Designing a minibinder for a LysR-type protein

The surface this binder covers is a patchwork of loops, strands and helices, with aromatic, aliphatic, polar and charged side chains. It belongs to an HTH lysR-type domain-containing protein from Pseudomonadota, and the sequence shown may be a single domain. The binder has 73 residues and meets the target with three helices.

Target: MDLYQAMTVFVRVVESGSMTAAGEQCGLSTTMVGNHFRALEKRLGMSLLRRTTRRQSLTEFGSVYYQRCVEVLGLVADSERLAEQAQANPHGVLRLTAPPTFGSECLMPALADYLAQYPEIRLDVVLTDRVVDLVEEGFDVAIRLGTLDASRLIARPLMDYRLTICASPQYLQRHGYPERPEELSHHECLSFAYPAGTEWRWTEKRWCLSGPEGEVSIDISGRVIVNSAQGLRQAALSGIGIVMLPNVLVWQDLQQGRLVKLLDHYQLPSRPMHLVYSQDRYRSLKLRSFVDYALEAFR

Starting binder: SDDERLREFYRLLGEIHDDFVRRGDRLKRAGASELEKRRLRQEFVGQVYELAERYGVDIWFLFDFIFFATMAL

Folding the sequences together gives this model.
């Protein structure tokens, strides 16, 4: 019996929830998966899965043994990583998911340098805010606001996803430069709205900032409301007014001087953005190359 | 009709959002952990996408609403 293969199969079954899915992941028939399980249980003298239910679930011993298997497989992966780092190139298809605005404005532009560094990597990118099941849907890594509450997943801090207030120089030349949040009430402040006909409509009507003397809330008004952050960005670029948008959406505009950051001494809401991946997949060289790149690129 | 389906979609979306706001405000007042807030945000996002799928609404159409609404919590 190959103990390493048996431990790997066991971990796959637990994490995927079925022997068939584990077999597909390991390149084994369902029968061979079962054989590894029986051999492992015979070696241990203990049952790993409950036999009396329609659903596969771990015994109490199975849960403890699972955790130990993850640790052992992790140590083997660490050892192989050292050898691979010395000589091999990351390759294959890396499948990742990210929120749409961060994905389109930050992640996708950053991929050029990554792909230049790793020419044998191919990317399959899905931009969505839907909560995906990384294992069931075959994703190697997710980029998410916040962290997932899952014991099988690793979450690495990537960046703070922060709002910023900005306007074009053209607008500011005509209307003046707000120096304090209270002055926003005298400006065209363009807001997000979700039009929902007569039944329900939500419009962002108040901006909240944190300043030296605490929180400040300002009622905003303006002649443009739109259901698109990109629409708000374009309106600001055209000189229509002031917007509050994710910094990542406008950071190039700020760098190029097409938008000017306002109220710099005030803090705006932010969320931690994380990379999330399974412990099992982290031992792949392609996943590690991306994680290392992303953590450096978005620092 | 399509108009009636969209009206019902928007009405239910408003209920989901109002519930999210109320529960979010309670969590903030209670000094809730980031984990608790994250669970509420994930529940809200799941509810919105499930509703959008049921009524045939383009997910991309909803992205900015979800983002701005969840940034309030």
């Amino acid at each position: 019996m190959d103990l390493y293969q048996a431990m790997t199969v066991f971990v796959r079954v637990v994490e995927s929830g079925s022997m068939t899915a584990a077999g597909e992941q390991c390149g084994l028939s369902t029968t061979m998966v079962g054989n590894h399980f029986r051999a492992l249980e015979k070696r241990l003298g203990m049952s790993l899965l409950r036999r009396t239910t329609r659903r596969q679930s771990l015994t109490e011993f199975g849960s403890v043994y699972y955790q130990r298997c993850v640790e052992v497989l992790g140590l083997v992966a660490d050892s192989e990583r050292l050898a691979e780092q010395a000589q091999a190139n990351p390759h294959g298809v890396l499948r990742l998911t990210a929120p749409p605005t961060f994905g389109s404005e930050c992640l996708m532009p950053a991929l050029a340098d990554y792909l230049a560094q790793y020419p044998e990597i191919r990317l399959d990118v899905v931009l969505t805010d839907r909560v995906v099941d990384l294992v069931e849907e075959g994703f190697d890594v997710a980029i998410r606001l916040g962290t997932l509450d899952a014991s099988r997943l690793i979450a690495r801090p990537l960046m703070d996803y922060r709002l910023t207030i900005c306007a074009s120089p053209q607008y500011l030349q005509r209307h003046g430069y707000p120096e304090r949040p209270e002055e926003l009430s005298h400006h065209e402040c363009l807001s997000f709205a979700y039009p929902a006909g007569t039944e329900w409509r939500w419009t962002e009507k108040r901006w909240c900032l944190s300043g030296p003397e605490g929180e400040v809330s300002i009622d905003i008004s303006g002649r443009v409301i739109v259901n698109s952050a990109q629409g708000l960005r374009q309106a600001a670029l055209s000189g229509i007014g002031i917007v509050m948008l994710p910094n990542v959406l406008v950071w190039q505009d700020l760098q190029q001087g097409r938008l000017v950051k306002l109220l710099d001494h005030y803090q705006l809401p932010s969320r931690p953005m994380h990379l999330v991946y399974s412990q099992d997949r982290y031992r792949s060289l392609k996943l590690r190359s991306f994680v290392d790149y992303a953590l450096e690129a978005f620092r | 009709s399509d108009d009636e389906r969209l009206r019902e979609f928007y009405r239910l979306l408003g209920e989901i959002h109002d519930d999210f706001v109320r529960r979010g405000d309670r969590l903030k007042r209670a000094g809730a952990s980031e984990l608790e807030k994250r669970r509420l945000r994930q529940e809200f996002v799941g509810q919105v996408y499930e509703l959008a799928e049921r009524y045939g609404v383009d997910i991309w159409f909803l992205f900015d609403f979800i983002f701005f609404a969840t940034m309030a919590l």

All structures here are computed, and each verdict on binding comes from assessing a modelled interface, not from measurement. Each round mutates the parent sequence, meaning the best design so far, and is compared with it.

1. What happens when the binder changes arginine 41 to leucine in helix 2 and phenylalanine 67 to histidine in helix 3? Prediction: affinity decreases sharply. In the parent sequence, Arg41 lies against the like-charged target Arg271, and Phe67 rests on target Leu145, Tyr161, Leu163 and Pro246. The variant cannot be placed reliably on the target, so its contacts are unknown. Neither mutation can be blamed alone, and both are dropped.

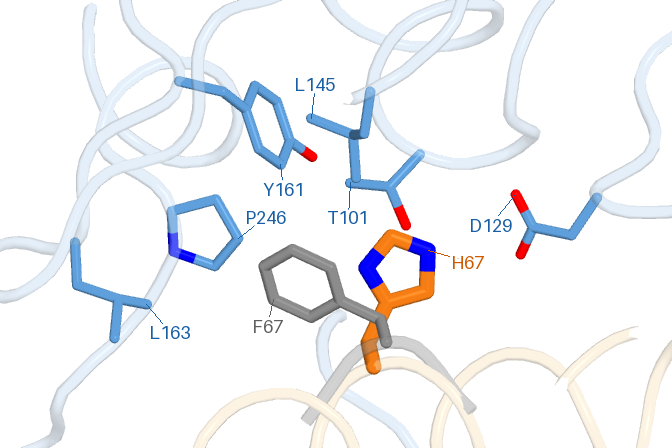
Phenylalanine 67 to histidine, overlaid on the parent's pose near target Leu145, Tyr161, Leu163 and Pro246, with the old side chain gray, the new one orange and target residues blue. These views use one predicted model apiece and draw its polar contacts as dashes; some don't hold up in repeat predictions, and the text doesn't count them.

2. What about changing only phenylalanine 67 to glutamate? Prediction: affinity increases, and Glu67 enters the parent sequence. The ring's hydrophobic contacts give way to hydrogen bonds with target Thr101 and Tyr161, whose hydroxyl groups plausibly suit a carboxylate. The binder also shifts: its Asp18 forms a salt bridge with target Arg201, while its Leu13 and His17 leave target Trp200. The benefit may therefore extend beyond the mutated site.

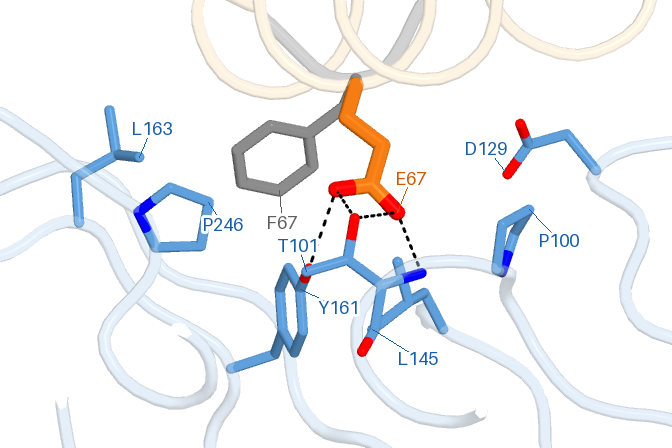
Phenylalanine 67 to glutamate, with target Thr101, Tyr161 and their neighbours.

3. How does helix 2 respond to changing glutamine 42 to tyrosine together with tyrosine 49 to histidine? Prediction: the pair increases affinity, and both are kept. Tyr42 preserves the contact with target Val131 and adds a hydrogen bond to the backbone of target Leu145. His49 stays against target Arg130, but trades hydrogen bonds to target Thr128 and the Asp129 backbone for one to Asp129 itself. This round cannot separate their contributions.

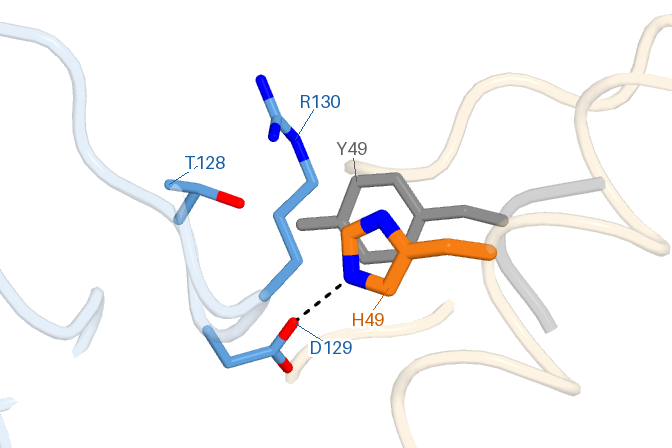
Tyrosine 49 to histidine, beside target Thr128, Asp129 and Arg130.

4. Does changing phenylalanine 61 to glutamate in helix 3 matter? Prediction: affinity increases, so Glu61 is carried forward. Phe61 has no consistent partner on the target, and Glu61 only grazes target Tyr194. Elsewhere, binder Tyr10 gains contact with that tyrosine, and binder Phe68 with target Glu204. The glutamate's own contacts do not explain the gain, which may be indirect.

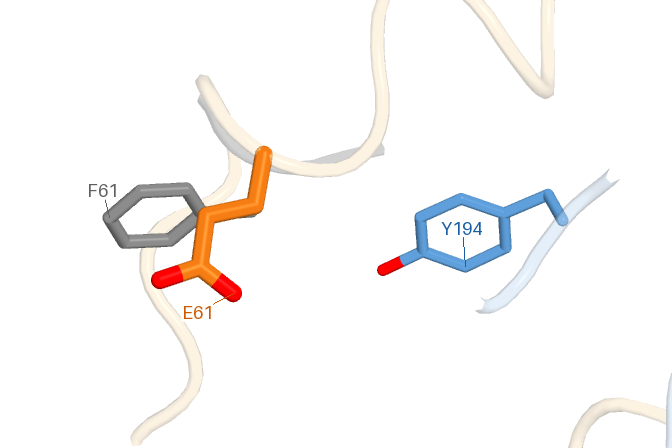
Phenylalanine 61 to glutamate, near target Tyr194.

5. What follows from changing isoleucine 66 to tyrosine, also in helix 3? Prediction: a large decrease in affinity, so Ile66 stays. The isoleucine sits against target Asp129, whereas the variant yields no dependable binding arrangement. A long aromatic side chain may not fit the space that the compact isoleucine fills.

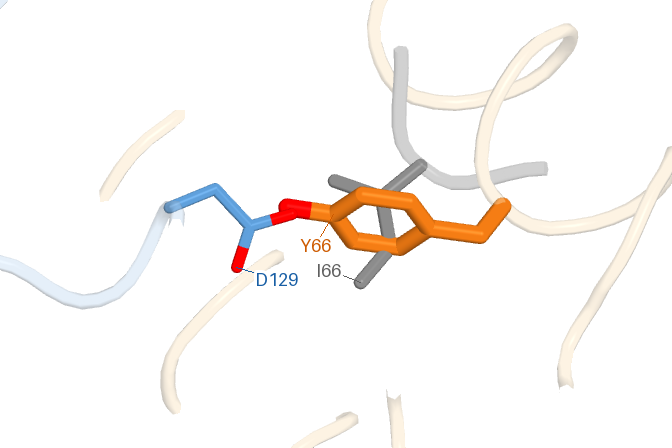
Isoleucine 66 to tyrosine, overlaid on the parent's pose beside target Asp129.

6. What does a charge reversal in helix 2, arginine 38 to aspartate, do? Prediction: it increases affinity, and Asp38 joins the parent sequence. Arg38 touches target Gly146 and hydrogen-bonds to both the side chain and backbone of target Thr147. Asp38 keeps the glycine contact and the backbone bond, and adds a salt bridge to target Arg271. Binder Met71 also gains contact with target Pro269. Offering the target's arginine an opposite charge is the likely advantage.

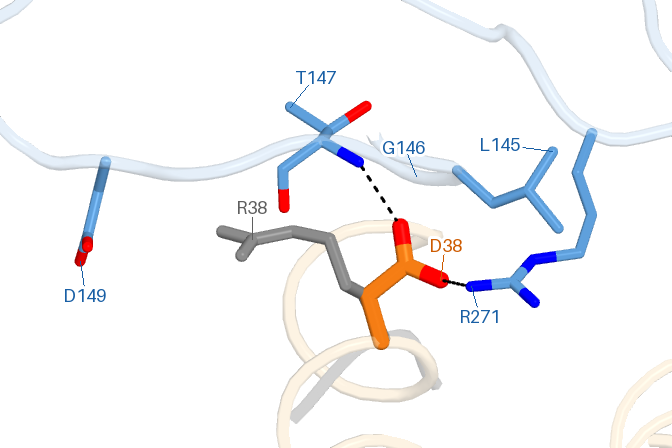
Arginine 38 to aspartate, with target Gly146, Thr147 and Arg271.

7. How does changing aspartate 3 to glutamate in helix 1 fare? Prediction: affinity is essentially unchanged, and the parent sequence stands. Neither residue makes lasting contact with the target, so a slightly longer side chain of the same charge probably has little to act on.

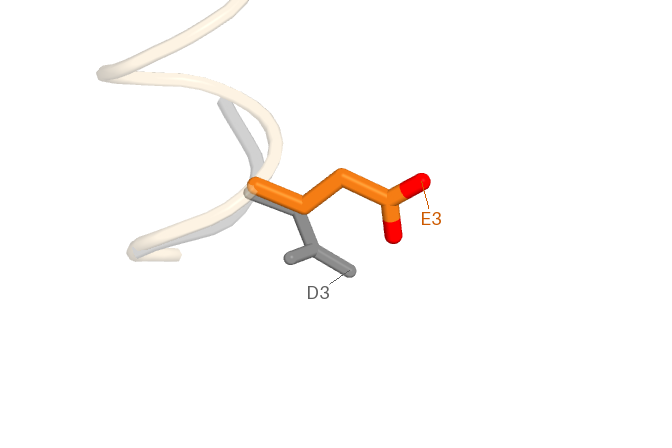
Aspartate 3 to glutamate, with no target residue close enough to show.

8. What if aspartate 38 to proline is combined with glutamate 67 to aspartate? Prediction: affinity decreases, and neither mutation is kept. Pro38 only brushes target Thr147, giving up the backbone hydrogen bond there and the salt bridge to target Arg271. The shorter Asp67 still bonds to target Tyr161 but no longer to Thr101. Binder Phe68 also loses target Leu232, although binder Thr70 gains a hydrogen bond to target Arg271. Either mutation, or both, could be responsible.

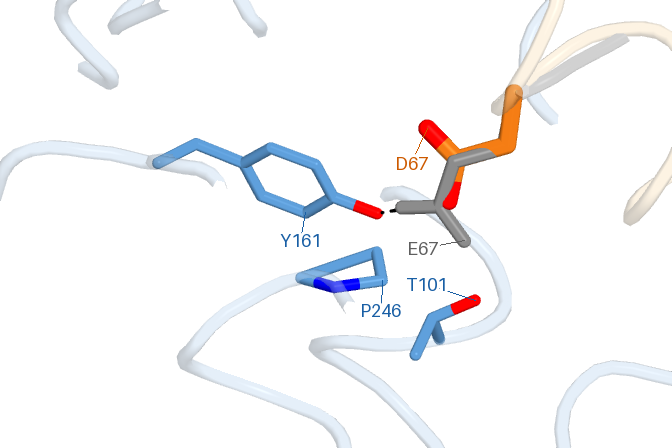
Glutamate 67 to aspartate, with target Thr101, Tyr161 and Pro246.

9. What is the effect of arginine 39 to leucine in helix 2? Prediction: affinity stays about level, and Arg39 remains. The arginine makes only glancing contact with target Asp149, and leucine finds no regular partner. Despite the opposite charges, that original contact appears to contribute little.

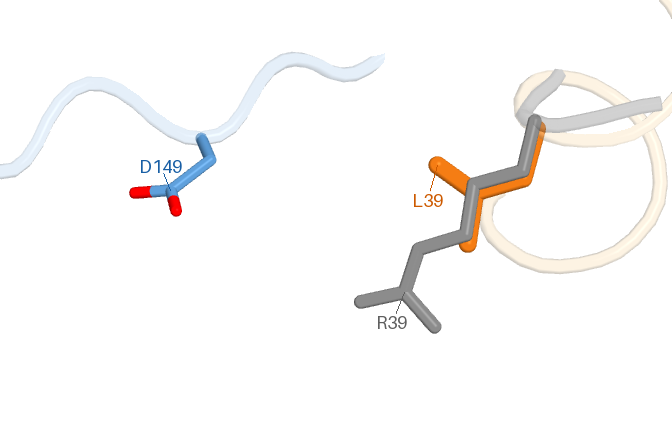
Arginine 39 to leucine, near target Asp149.

10. What comes of changing glycine 14 to tryptophan in helix 1? Prediction: no appreciable change in affinity, so Gly14 is retained. Glycine scarcely reaches target Trp200. Tryptophan spreads over target Tyr194, Ala196, Arg201, Trp202 and Thr203 and hydrogen-bonds to the Pro195 backbone. However, binder Leu13 and His17 lose target Trp200, and binder Tyr10 loses target Thr198. The gains and losses may cancel, so judge a large side chain by its effect on its neighbours too.

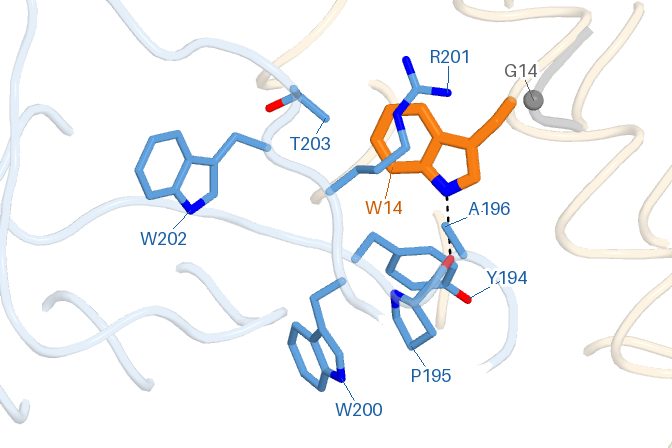
Glycine 14 to tryptophan, with target residues including Tyr194, Pro195, Trp200 and Trp202.

11. Where does changing tyrosine 42 to aspartate in helix 2 lead? Prediction: affinity holds roughly steady, and the parent sequence keeps Tyr42. Aspartate still touches target Val131 but loses the contact with target Leu148 and the hydrogen bond to the Leu145 backbone. Those interactions seem dispensable here, even though tyrosine arrives as part of the improvement in round 3.

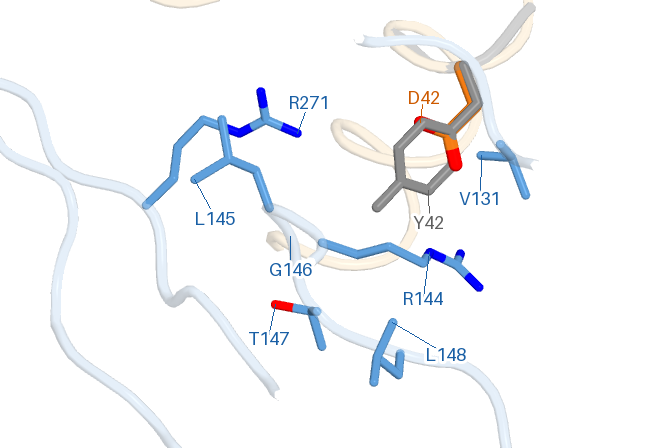
Tyrosine 42 to aspartate, with target Val131, Leu145, Leu148 and nearby residues.

12. Does lengthening aspartate 38 to glutamate make a difference? Prediction: affinity is much the same, and Asp38 stays. Glu38 lies against target Gly146 and Thr147, losing the backbone hydrogen bond but preserving the salt bridge to target Arg271. This suggests that negative charge matters more here than exact length.

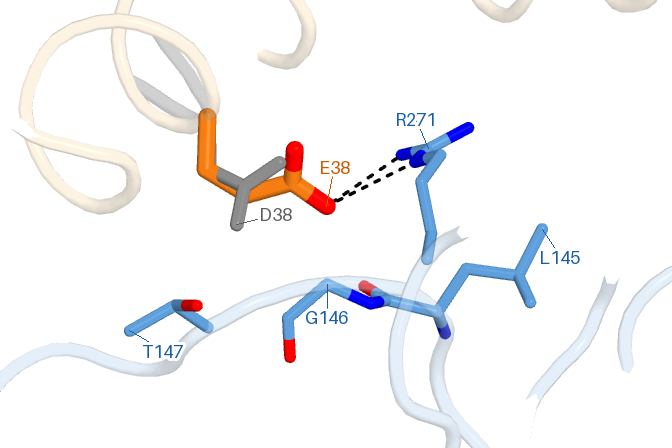
Aspartate 38 to glutamate, beside target Gly146, Thr147 and Arg271.

13. What happens on returning histidine 49 to tyrosine? Prediction: affinity hardly moves, leaving His49 in place. Tyrosine swaps histidine's hydrogen bond to target Asp129 for bonds to that residue's backbone and to target Thr128. Meanwhile binder Trp60 loses target Leu127, and binder Phe63 loses target Thr128 and Asp129, perhaps making an even trade. Taken with round 11, this leaves the gain in round 3 without a clear single source.

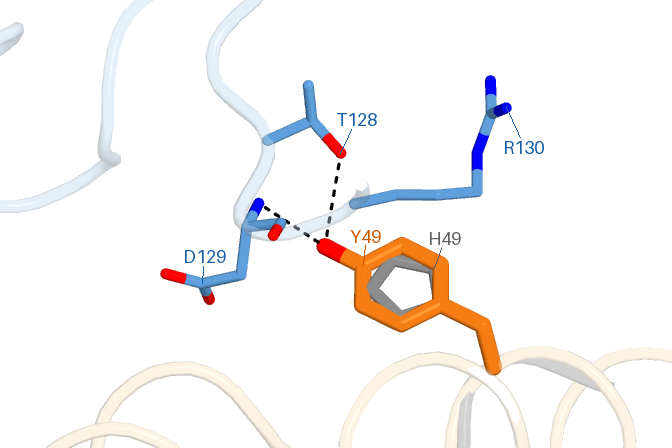
Histidine 49 to tyrosine, with target Thr128, Asp129 and Arg130.

14. How does the binder take to changing arginine 39 to lysine? Prediction: affinity is about unchanged, and the mutation is set aside. Lysine keeps the positive charge and the same faint contact with target Asp149. Arginine, leucine and lysine all perform alike, as expected at the edge of an interface.

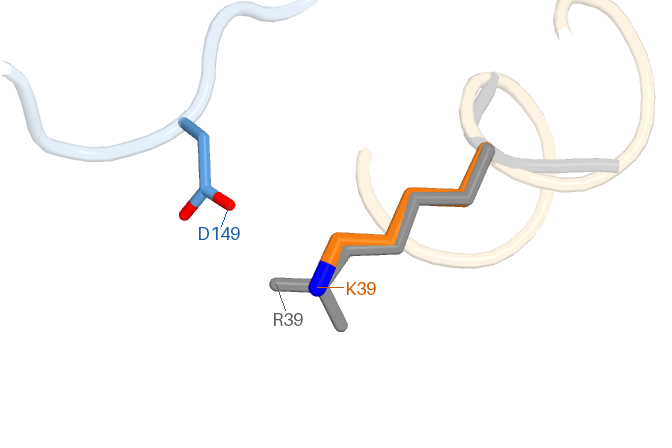
Arginine 39 to lysine, near target Asp149.

15. What results from changing phenylalanine 68 to serine in helix 3? Prediction: affinity decreases steeply, and Phe68 is kept. Its ring nestles among target Phe192, Trp202, Glu204, Ala229 and Leu232. With serine, the model settles on no trustworthy complex. A small polar side chain probably leaves this largely hydrophobic pocket unfilled.

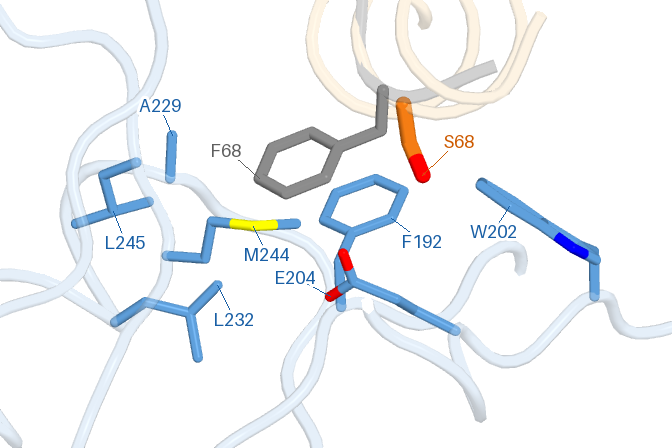
Phenylalanine 68 to serine, overlaid on the parent's pose among target Phe192, Trp202, Glu204, Ala229 and Leu232.

The best design overall is the parent sequence from round 6, whose predicted affinity is far above that of the start. It carries arginine 38 to aspartate, glutamine 42 to tyrosine, tyrosine 49 to histidine, phenylalanine 61 to glutamate and phenylalanine 67 to glutamate, and its interface is modelled with confidence.

Final binder: SDDERLREFYRLLGEIHDDFVRRGDRLKRAGASELEKDRLRYEFVGQVHELAERYGVDIWELFDFIEFATMAL

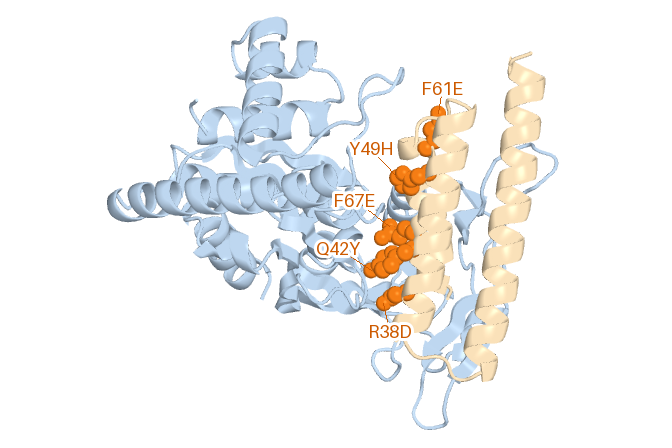
The final complex, with the target pale blue, the binder pale orange and side chains that differ from the start as orange spheres.

What does this target want from a binder? The predictions favor large hydrophobic side chains over target Phe192, Tyr194, Trp200 and Trp202. Binder Phe68 has the most direct support. Binder Tyr10, Leu13, His17, Leu62 and Phe65 also cover this patch, while Phe63 and Met71 reach target Pro100 and Leu163 respectively, though none of these is tested by mutation.

Around that core, the predictions favor well-placed acids on the binder: glutamate at 67 to reach target Thr101 and Tyr161, and aspartate or glutamate at 38 to pair with target Arg271. They also prefer glutamate to phenylalanine at 61, for unclear reasons. Binder positions 3, 14, 39, 42 and 49 tolerate the single mutations tried. The changes to avoid are serine at 68, tyrosine at 66, leucine at 41 paired with histidine at 67, and proline at 38 paired with aspartate at 67.